# Side-chain substitutions in a minibinder against a GIY-YIG nuclease family protein

The target is a GIY-YIG nuclease family protein from Ulvibacterium marinum.

Target sequence: MTLPYAVYILKCANGQYYTGFSANLEKRLNAHQNGEVHFTKDKLPFQLVHVSYFVDKKKAYDFERYLKSGSGIAFRNKRLV

Starting minibinder: MSEFAREVIEEAEEYILEAGRSAVEAGGERALRILNGLIDNPELDAEDQIAAIEAKRGNEELSEEERKEVLEELVRRLRAGLRELKAEAERRQ

Here is the predicted structure of the unmutated complex.
């Protein structure tokens, strides 16, 4: 059994965090590493520092949006990274 | 094809092509690397956007038959649009 929907956090070379959503985390991380993602292309290398997996795509989507909000960033900094 | 399926295609296409257009505007060698990545595996972005749109709507989902049709059509549109953007980026080199 797999948990197909991932919400992930990268720590980029400049110290910034990037939050993303994917149904195929392995391929998505390869795209980041190959410089194929606009938001991270100038910030390589990165470190994968957190992953949450979900069966439910709505919960994954909602969690990603939360982590990008002001209160979600505070939560991320205190509890996840 | 249902109205929701058409909306998914249009919304996902616009989102992904906007990433390509942003890459063209940024320019340089990185523009081509980003566009080549999008062209080489359009299913990755397509599937992520389909899932995100369904999650955002919450009360509508594609059937398995619709999902296959949506993915095939979306990939076709993305390849056409991204190849056009790649040509534009090459002209700016």

All structures and effects described here come from comparing computed predictions, and none has been measured.

## 1. A55G

A55G is computed to be favorable, and this variant becomes the running best. In the starting design, Ala55 of the binder's third helix rests against the target's Lys57 and Tyr61. Glycine only grazes these two and the target's Lys58, while binder Ala51, one turn away, gains a contact with target Tyr5. Removing the methyl group may let the helix settle into a better fit, enough to outweigh the lost packing.

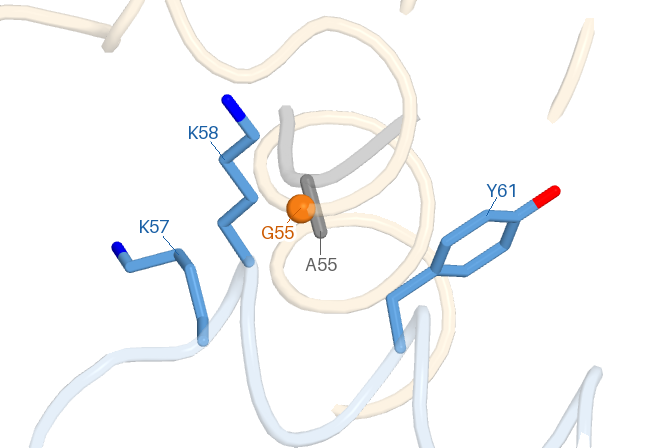
A55G beside target Lys57, Lys58 and Tyr61, with the old side chain in gray, the new one in orange and target residues in blue, as in all the close-ups. The close-ups each come from a single predicted structure, whose polar contacts are dashed; the text goes by what most predictions agree on, which may be fewer bonds.

## 2. S22K + R30A + D48L

With S22K + R30A + D48L, the modelled interaction gets much weaker, and no reliable binding position emerges. In the running best, the binder's Ser22 (first helix) skims target His38, and its Arg30 (second helix) lies against target Lys41 and forms a salt bridge with target Asp42.

Binder Asp48, in the third helix, hydrogen-bonds to the target's Ser22 and Ala23 backbone and pairs with its Arg28. Leucine can do none of this, which makes D48L a plausible cause, although the three substitutions are not tested separately.

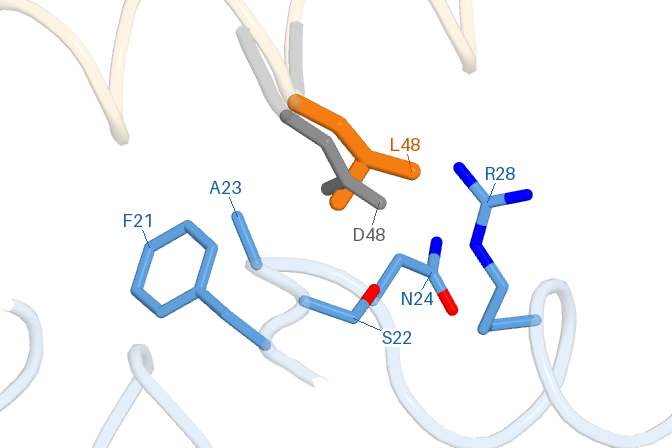
D48L, with the variant laid onto the earlier design's pose, near target Phe21, Ser22, Ala23 and Arg28.

## 3. A52K + E54Q

The pair A52K + E54Q is computed to be favorable and joins Gly55 in the running best. Both positions lie in the binder's third helix. Lys52 keeps alanine's contact with target Phe21 and reaches a salt bridge with target Glu64, though it also approaches the like charge of target Lys68. Gln54 gives up glutamate's salt bridge to target Lys57 but still lies against that residue, and binder Arg67 is no longer close to the same lysine.

The longer reach at position 52 and the relief of repulsion at Lys57 could both help, but the gain belongs to the pair.

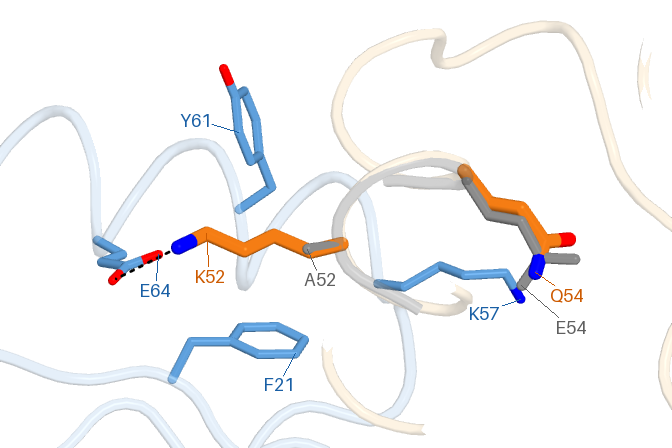
A52K + E54Q with target Phe21, Lys57, Tyr61 and Glu64.

## 4. G55D

G55D makes the modelled interaction far weaker, leaving the binder without a dependable placement. An aspartate might seem well suited to the nearby target Lys57 and Lys58. Yet even alanine fares worse than glycine here, which suggests that space is the limit. A carboxylate in a tight gap would also have to shed its bound water.

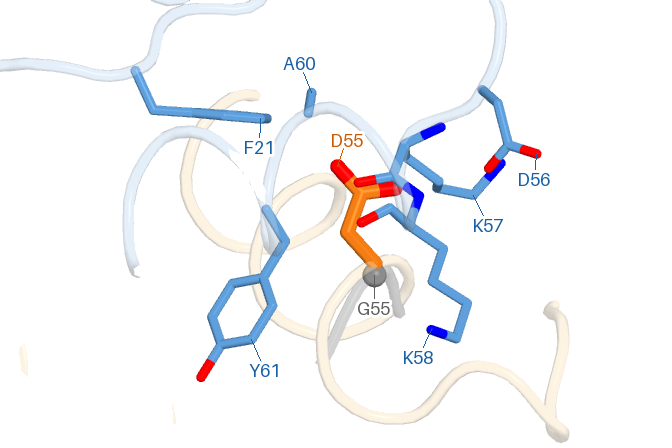
G55D, with the variant laid onto the earlier design's pose, near target Lys57, Lys58 and Tyr61.

## 5. R30E + I34K + A51F

R30E + I34K + A51F is computed to be strongly unfavorable, and the complex cannot be modelled with confidence. R30E puts a negative charge where the binder paired with target Asp42. I34K places a positive charge on the second helix, where isoleucine nestled against target Glu36, His38 and Lys41. A51F brings a large ring to the spot where a methyl group met target Tyr5 and Phe21. Repulsion, lost packing and crowding are all possible, and this variant cannot distinguish among them.

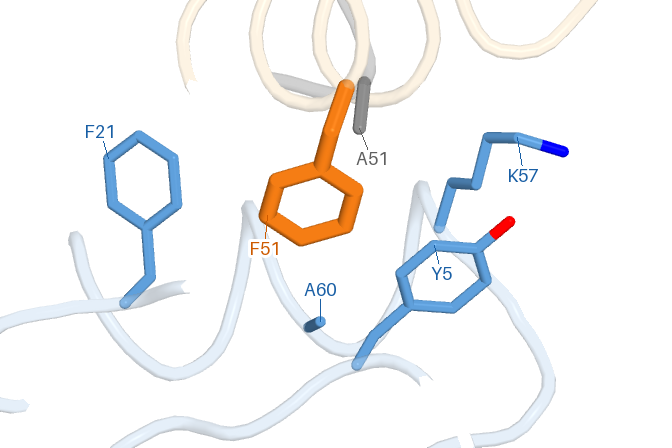
A51F with target Tyr5, Phe21, Lys57 and Ala60.

## 6. L44E

The modelled interaction gets much weaker with L44E, and no convincing pose remains. Leu44, in the binder's third helix, lies against the target's Lys27 and Arg28. Although both are positively charged, an acidic replacement does not help. Lysine and arginine have long hydrocarbon stems, and leucine probably recognizes these rather than the charged tips.

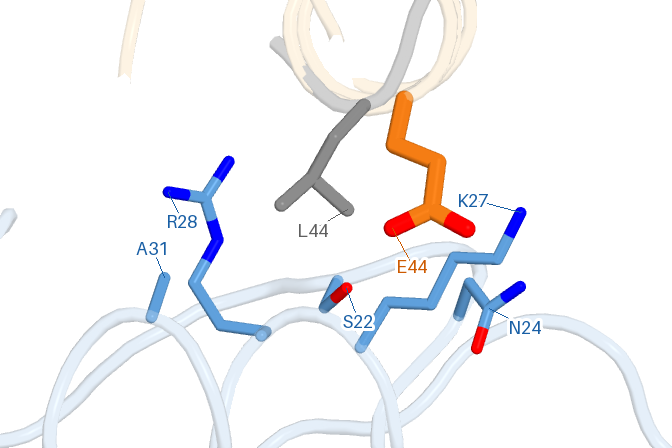
L44E, with the variant laid onto the earlier design's pose, near target Lys27, Arg28 and Ala31.

## 7. A51L

A51L is computed to be unfavorable, so the running best keeps Ala51. Leucine touches the same two residues as alanine, Tyr5 and Phe21 on the target's strands, and finds no new partner. The contacts alone do not explain the loss. A hydrophobic side chain suits these rings chemically, but leucine may be too long for the space.

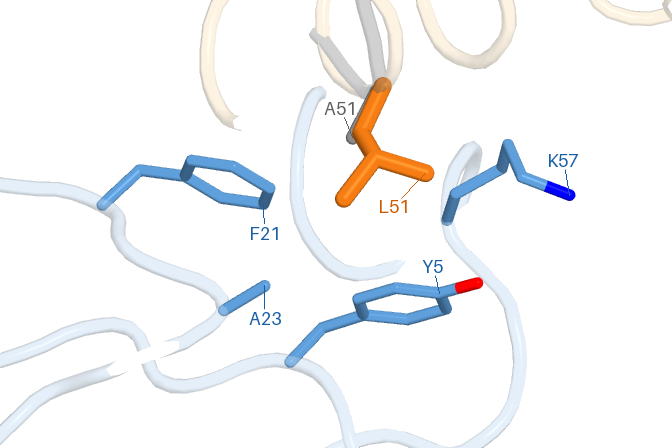
A51L with target Tyr5, Phe21, Ala23 and Lys57.

## 8. I34K + D48T + K52E

Under I34K + D48T + K52E, the modelled interaction is far weaker, and the binder adopts a different pose. Neither Lys34 nor Thr48 holds a lasting contact with the target, so the packing of Ile34 and the polar network of Asp48 are both gone. Glu52 merely brushes target His38, whereas Lys52 engaged target Phe21 and Glu64.

In the earlier pose, Glu52 would face the like charge of Glu64. With three contact sites changed together, however, no single substitution can be blamed.

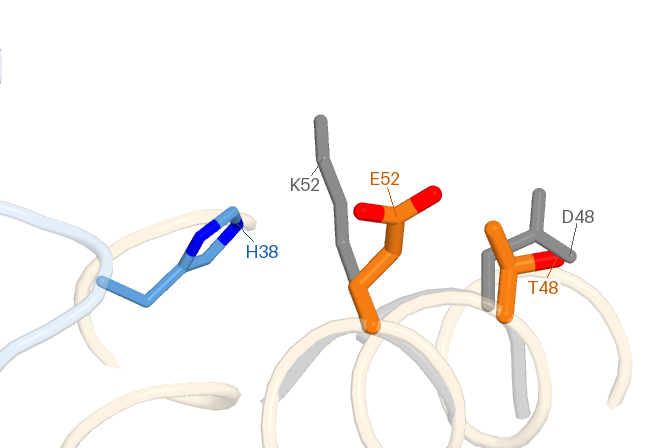
D48T + K52E, with the old binder laid onto the new pose, near target His38.

## 9. G55M

G55M is computed to be highly unfavorable and yields no trustworthy pose. Methionine is flexible and uncharged, and could in principle pack against target Tyr61 or the stems of Lys57 and Lys58. That it fares poorly, as aspartate does, points to size as the shared problem at binder position 55.

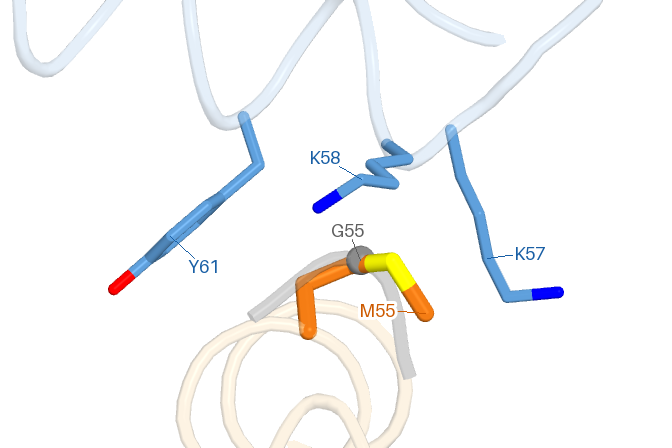
G55M with target Lys57, Lys58 and Tyr61.

## 10. K56I

K56I greatly weakens the modelled interaction. Lys56, in the binder's third helix, leans on target Tyr61. Isoleucine still touches that ring, but the binder shifts and its Lys52 loses contact with target Phe21. A short, branched side chain may be unable to lie along the ring as lysine does without displacing the helix.

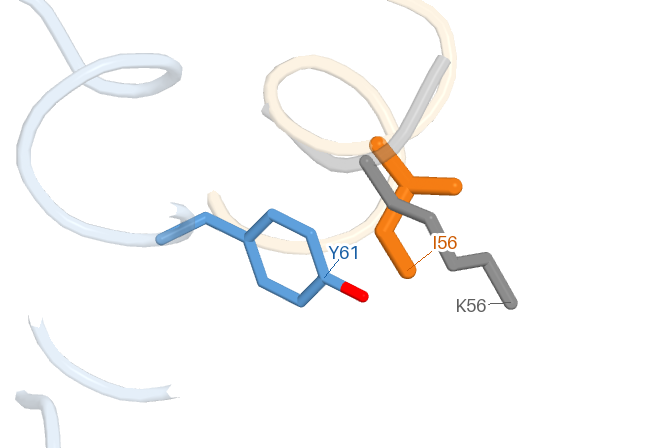
K56I beside target Tyr61.

## 11. A51K + G58I

The combination A51K + G58I is computed to be very unfavorable, with no well-defined placement on the target. A51K introduces a long, charged side chain against target Tyr5 and Phe21. G58I adds bulk in the loop after the binder's third helix, where glycine lightly touches target Lys58. The first could crowd the aromatic surface and the second could strain the loop, but their effects are not separated.

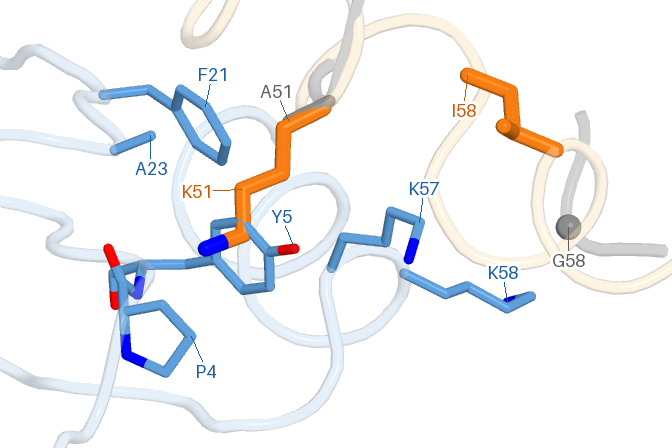
A51K + G58I, with the variant laid onto the earlier design's pose, near target Tyr5, Phe21, Lys57 and Lys58.

## 12. E61Y

E61Y leaves the modelled interaction essentially unchanged and is not carried forward. The binder's Glu61 sits in a loop and, in the running best, makes only glancing contact with target Lys57. Tyrosine packs against that lysine, but the added contact brings no clear benefit, perhaps because it lies at the exposed rim of the interface.

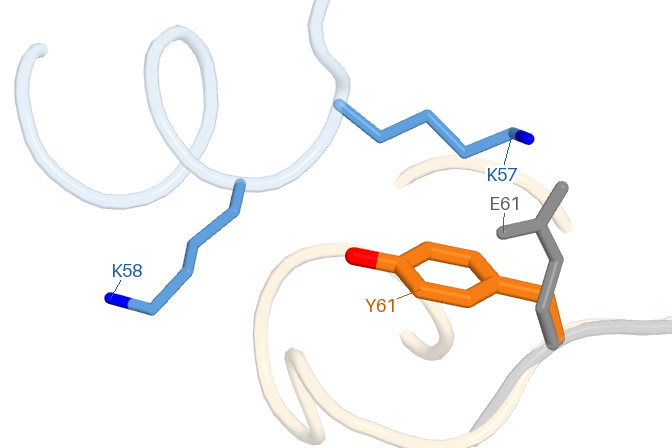
E61Y with target Lys57 and Lys58.

## 13. L44F + K52P + G55A

L44F + K52P + G55A makes the modelled interaction much weaker, and the binder's position becomes uncertain. All three substitutions fall in its third helix. Phenylalanine is bulkier than the leucine that fits against target Lys27 and Arg28. Proline cannot form the salt bridge to target Glu64 and tends to break helices. Alanine restores the methyl group whose removal was favorable in the first variant. Each could contribute to the loss.

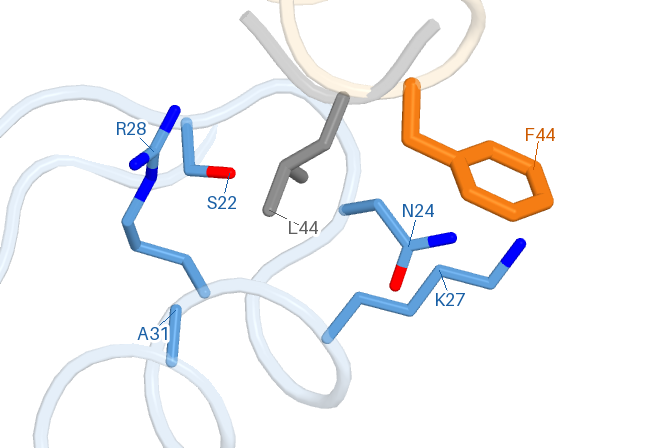
L44F, with the variant laid onto the earlier design's pose, near target Lys27, Arg28 and Ala31.

## 14. R33H

R33H is computed to be roughly neutral, and the running best retains Arg33. From the binder's second helix, arginine rests on Gly35 in a target loop. Histidine keeps that contact, adds one with target Glu36 and hydrogen-bonds to the backbone of target Asn34. An exposed hydrogen bond often just replaces one to water, which may be why the extra contacts make little difference.

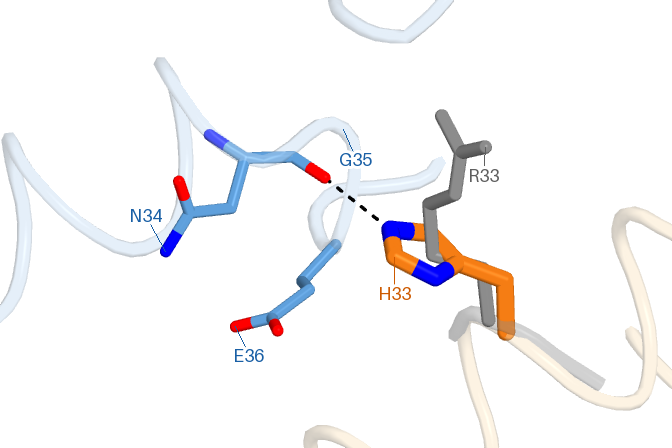
R33H with target Asn34, Gly35 and Glu36.

## 15. K56F

With K56F, the modelled interaction gets far weaker. The binder takes up another pose, in which Phe56 lies against target Glu36, Val37, His38 and Lys41, rather than on Tyr61 as lysine does. The new contacts evidently fail to make up for the arrangement that is lost. Together with K56I, this suggests that position 56 depends on lysine's slender shape or its charge, and that hydrophobicity alone is insufficient.

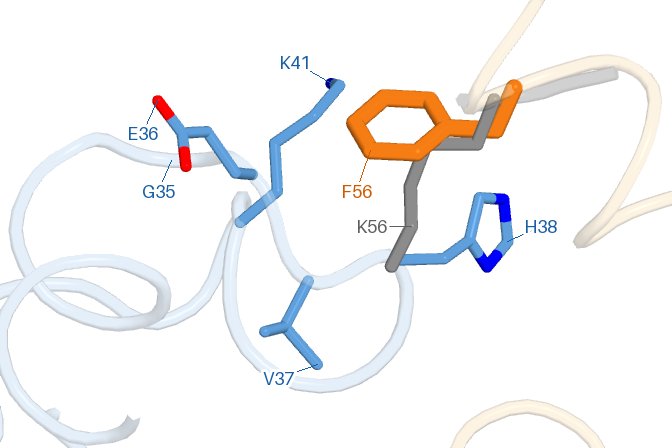
K56F, with the old binder laid onto the new pose, near target Glu36, Val37, His38 and Lys41.

## 16. E61Q

The computed effect of E61Q is negligible, so Glu61 stays in the binder. Glutamine forms a hydrogen bond with target Lys57, which glutamate scarcely reaches. Acidic, aromatic and amide side chains all fare about equally at this loop position, implying that it contributes little to recognition.

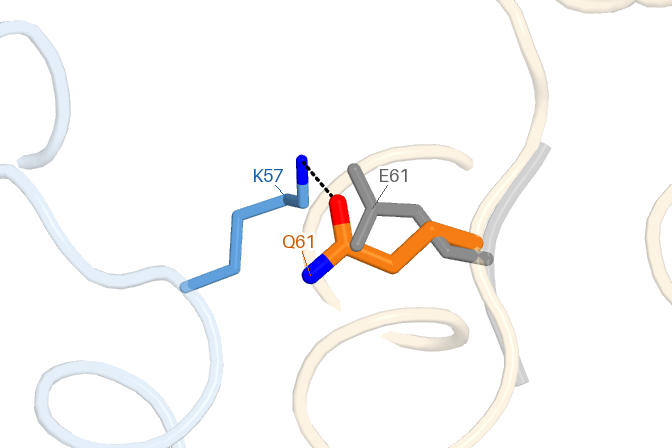
E61Q beside target Lys57.

## 17. L44K

L44K is computed to be strongly unfavorable, and no credible pose is found. Lysine brings a positive charge to the site where leucine meets target Lys27 and Arg28, so repulsion is likely. Repulsion cannot account for the similar result with glutamate, however. The simplest reading of both variants is that binder position 44 needs leucine's nonpolar packing.

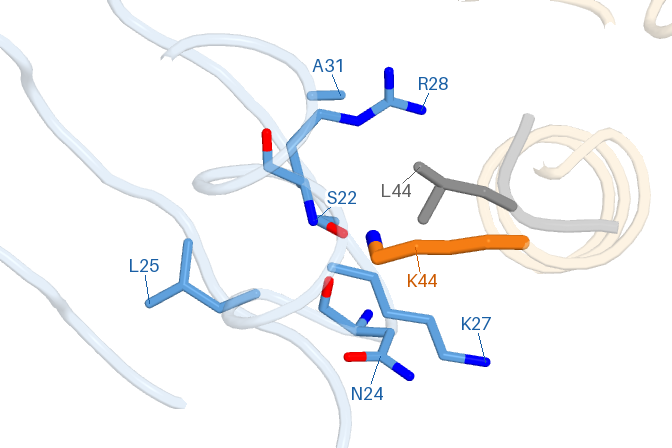
L44K, with the variant laid onto the earlier design's pose, near target Lys27, Arg28 and Ala31.

## 18. R30A + A51V + K52M

With R30A + A51V + K52M, the modelled interaction gets stronger, and the variant becomes the running best. Ala30 loses the salt bridge to target Asp42 but still touches target Lys41. Val51 keeps target Tyr5 and Phe21 and adds target Lys57. Met52 trades the salt bridge for packing against target Phe21, Tyr61 and Glu64, and puts no positive charge near target Lys68. Binder Asp48 also gains contact with Phe21.

Closer nonpolar packing around the target's aromatic residues is a likely explanation, with compact valine perhaps fitting where leucine does not, but no substitution can be credited alone. The tolerance of Ala30 here also suggests that S22K or D48L caused the loss in the second variant.

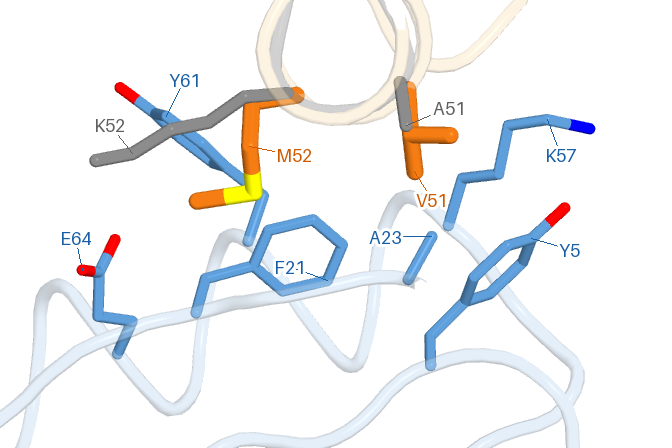
A51V + K52M with target Tyr5, Phe21, Lys57, Tyr61 and Glu64.

## The final design

This last variant is the best overall. It differs from the starting design by R30A + A51V + A52M + E54Q + A55G. Its interface is predicted with confidence, and its modelled interaction is far stronger than at the start.

Final sequence: MSEFAREVIEEAEEYILEAGRSAVEAGGEAALRILNGLIDNPELDAEDQIVMIQGKRGNEELSEEERKEVLEELVRRLRAGLRELKAEAERRQ

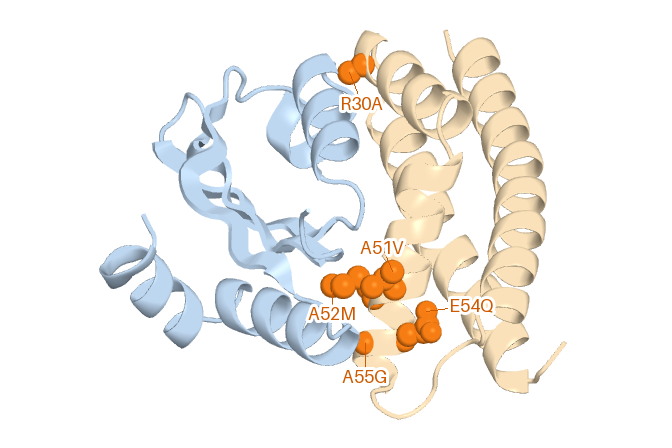
The whole final complex, with the target in pale blue, the binder in pale orange and the side chains that differ from the start as orange spheres.

## What the predictions favor at this target

The binder's third helix carries most of the modelled interface. The predictions favor leucine at position 44 against the target's Lys27 and Arg28, glycine at 55, and lysine at 56 on the target's Tyr61. The best design pairs a compact hydrophobic residue at 51 with a longer, flexible one at 52, together covering the target's Tyr5, Phe21 and Tyr61, and has a neutral glutamine at 54.

Binder Asp48 supplies polar contacts to the target's Ser22, Ala23 and Arg28, assisted by a salt bridge from Asp45 to Arg28. On the second helix, Ile34 packs against the target's Glu36, His38 and Lys41. Asp48 and Ile34 appear worth keeping, though each is replaced only alongside other substitutions. Binder positions 33 and 61 tolerate the changes tried, and the salt bridges from 30, 52 and 54 are dispensable in the final combination.

The predictions disfavor either charge at binder position 44, a side chain at 55, bulky hydrophobic replacements at 56, and leucine, and possibly other large residues, at 51. Although the site is rich in lysine and arginine, they favor a close fit of shape over simply adding opposite charges.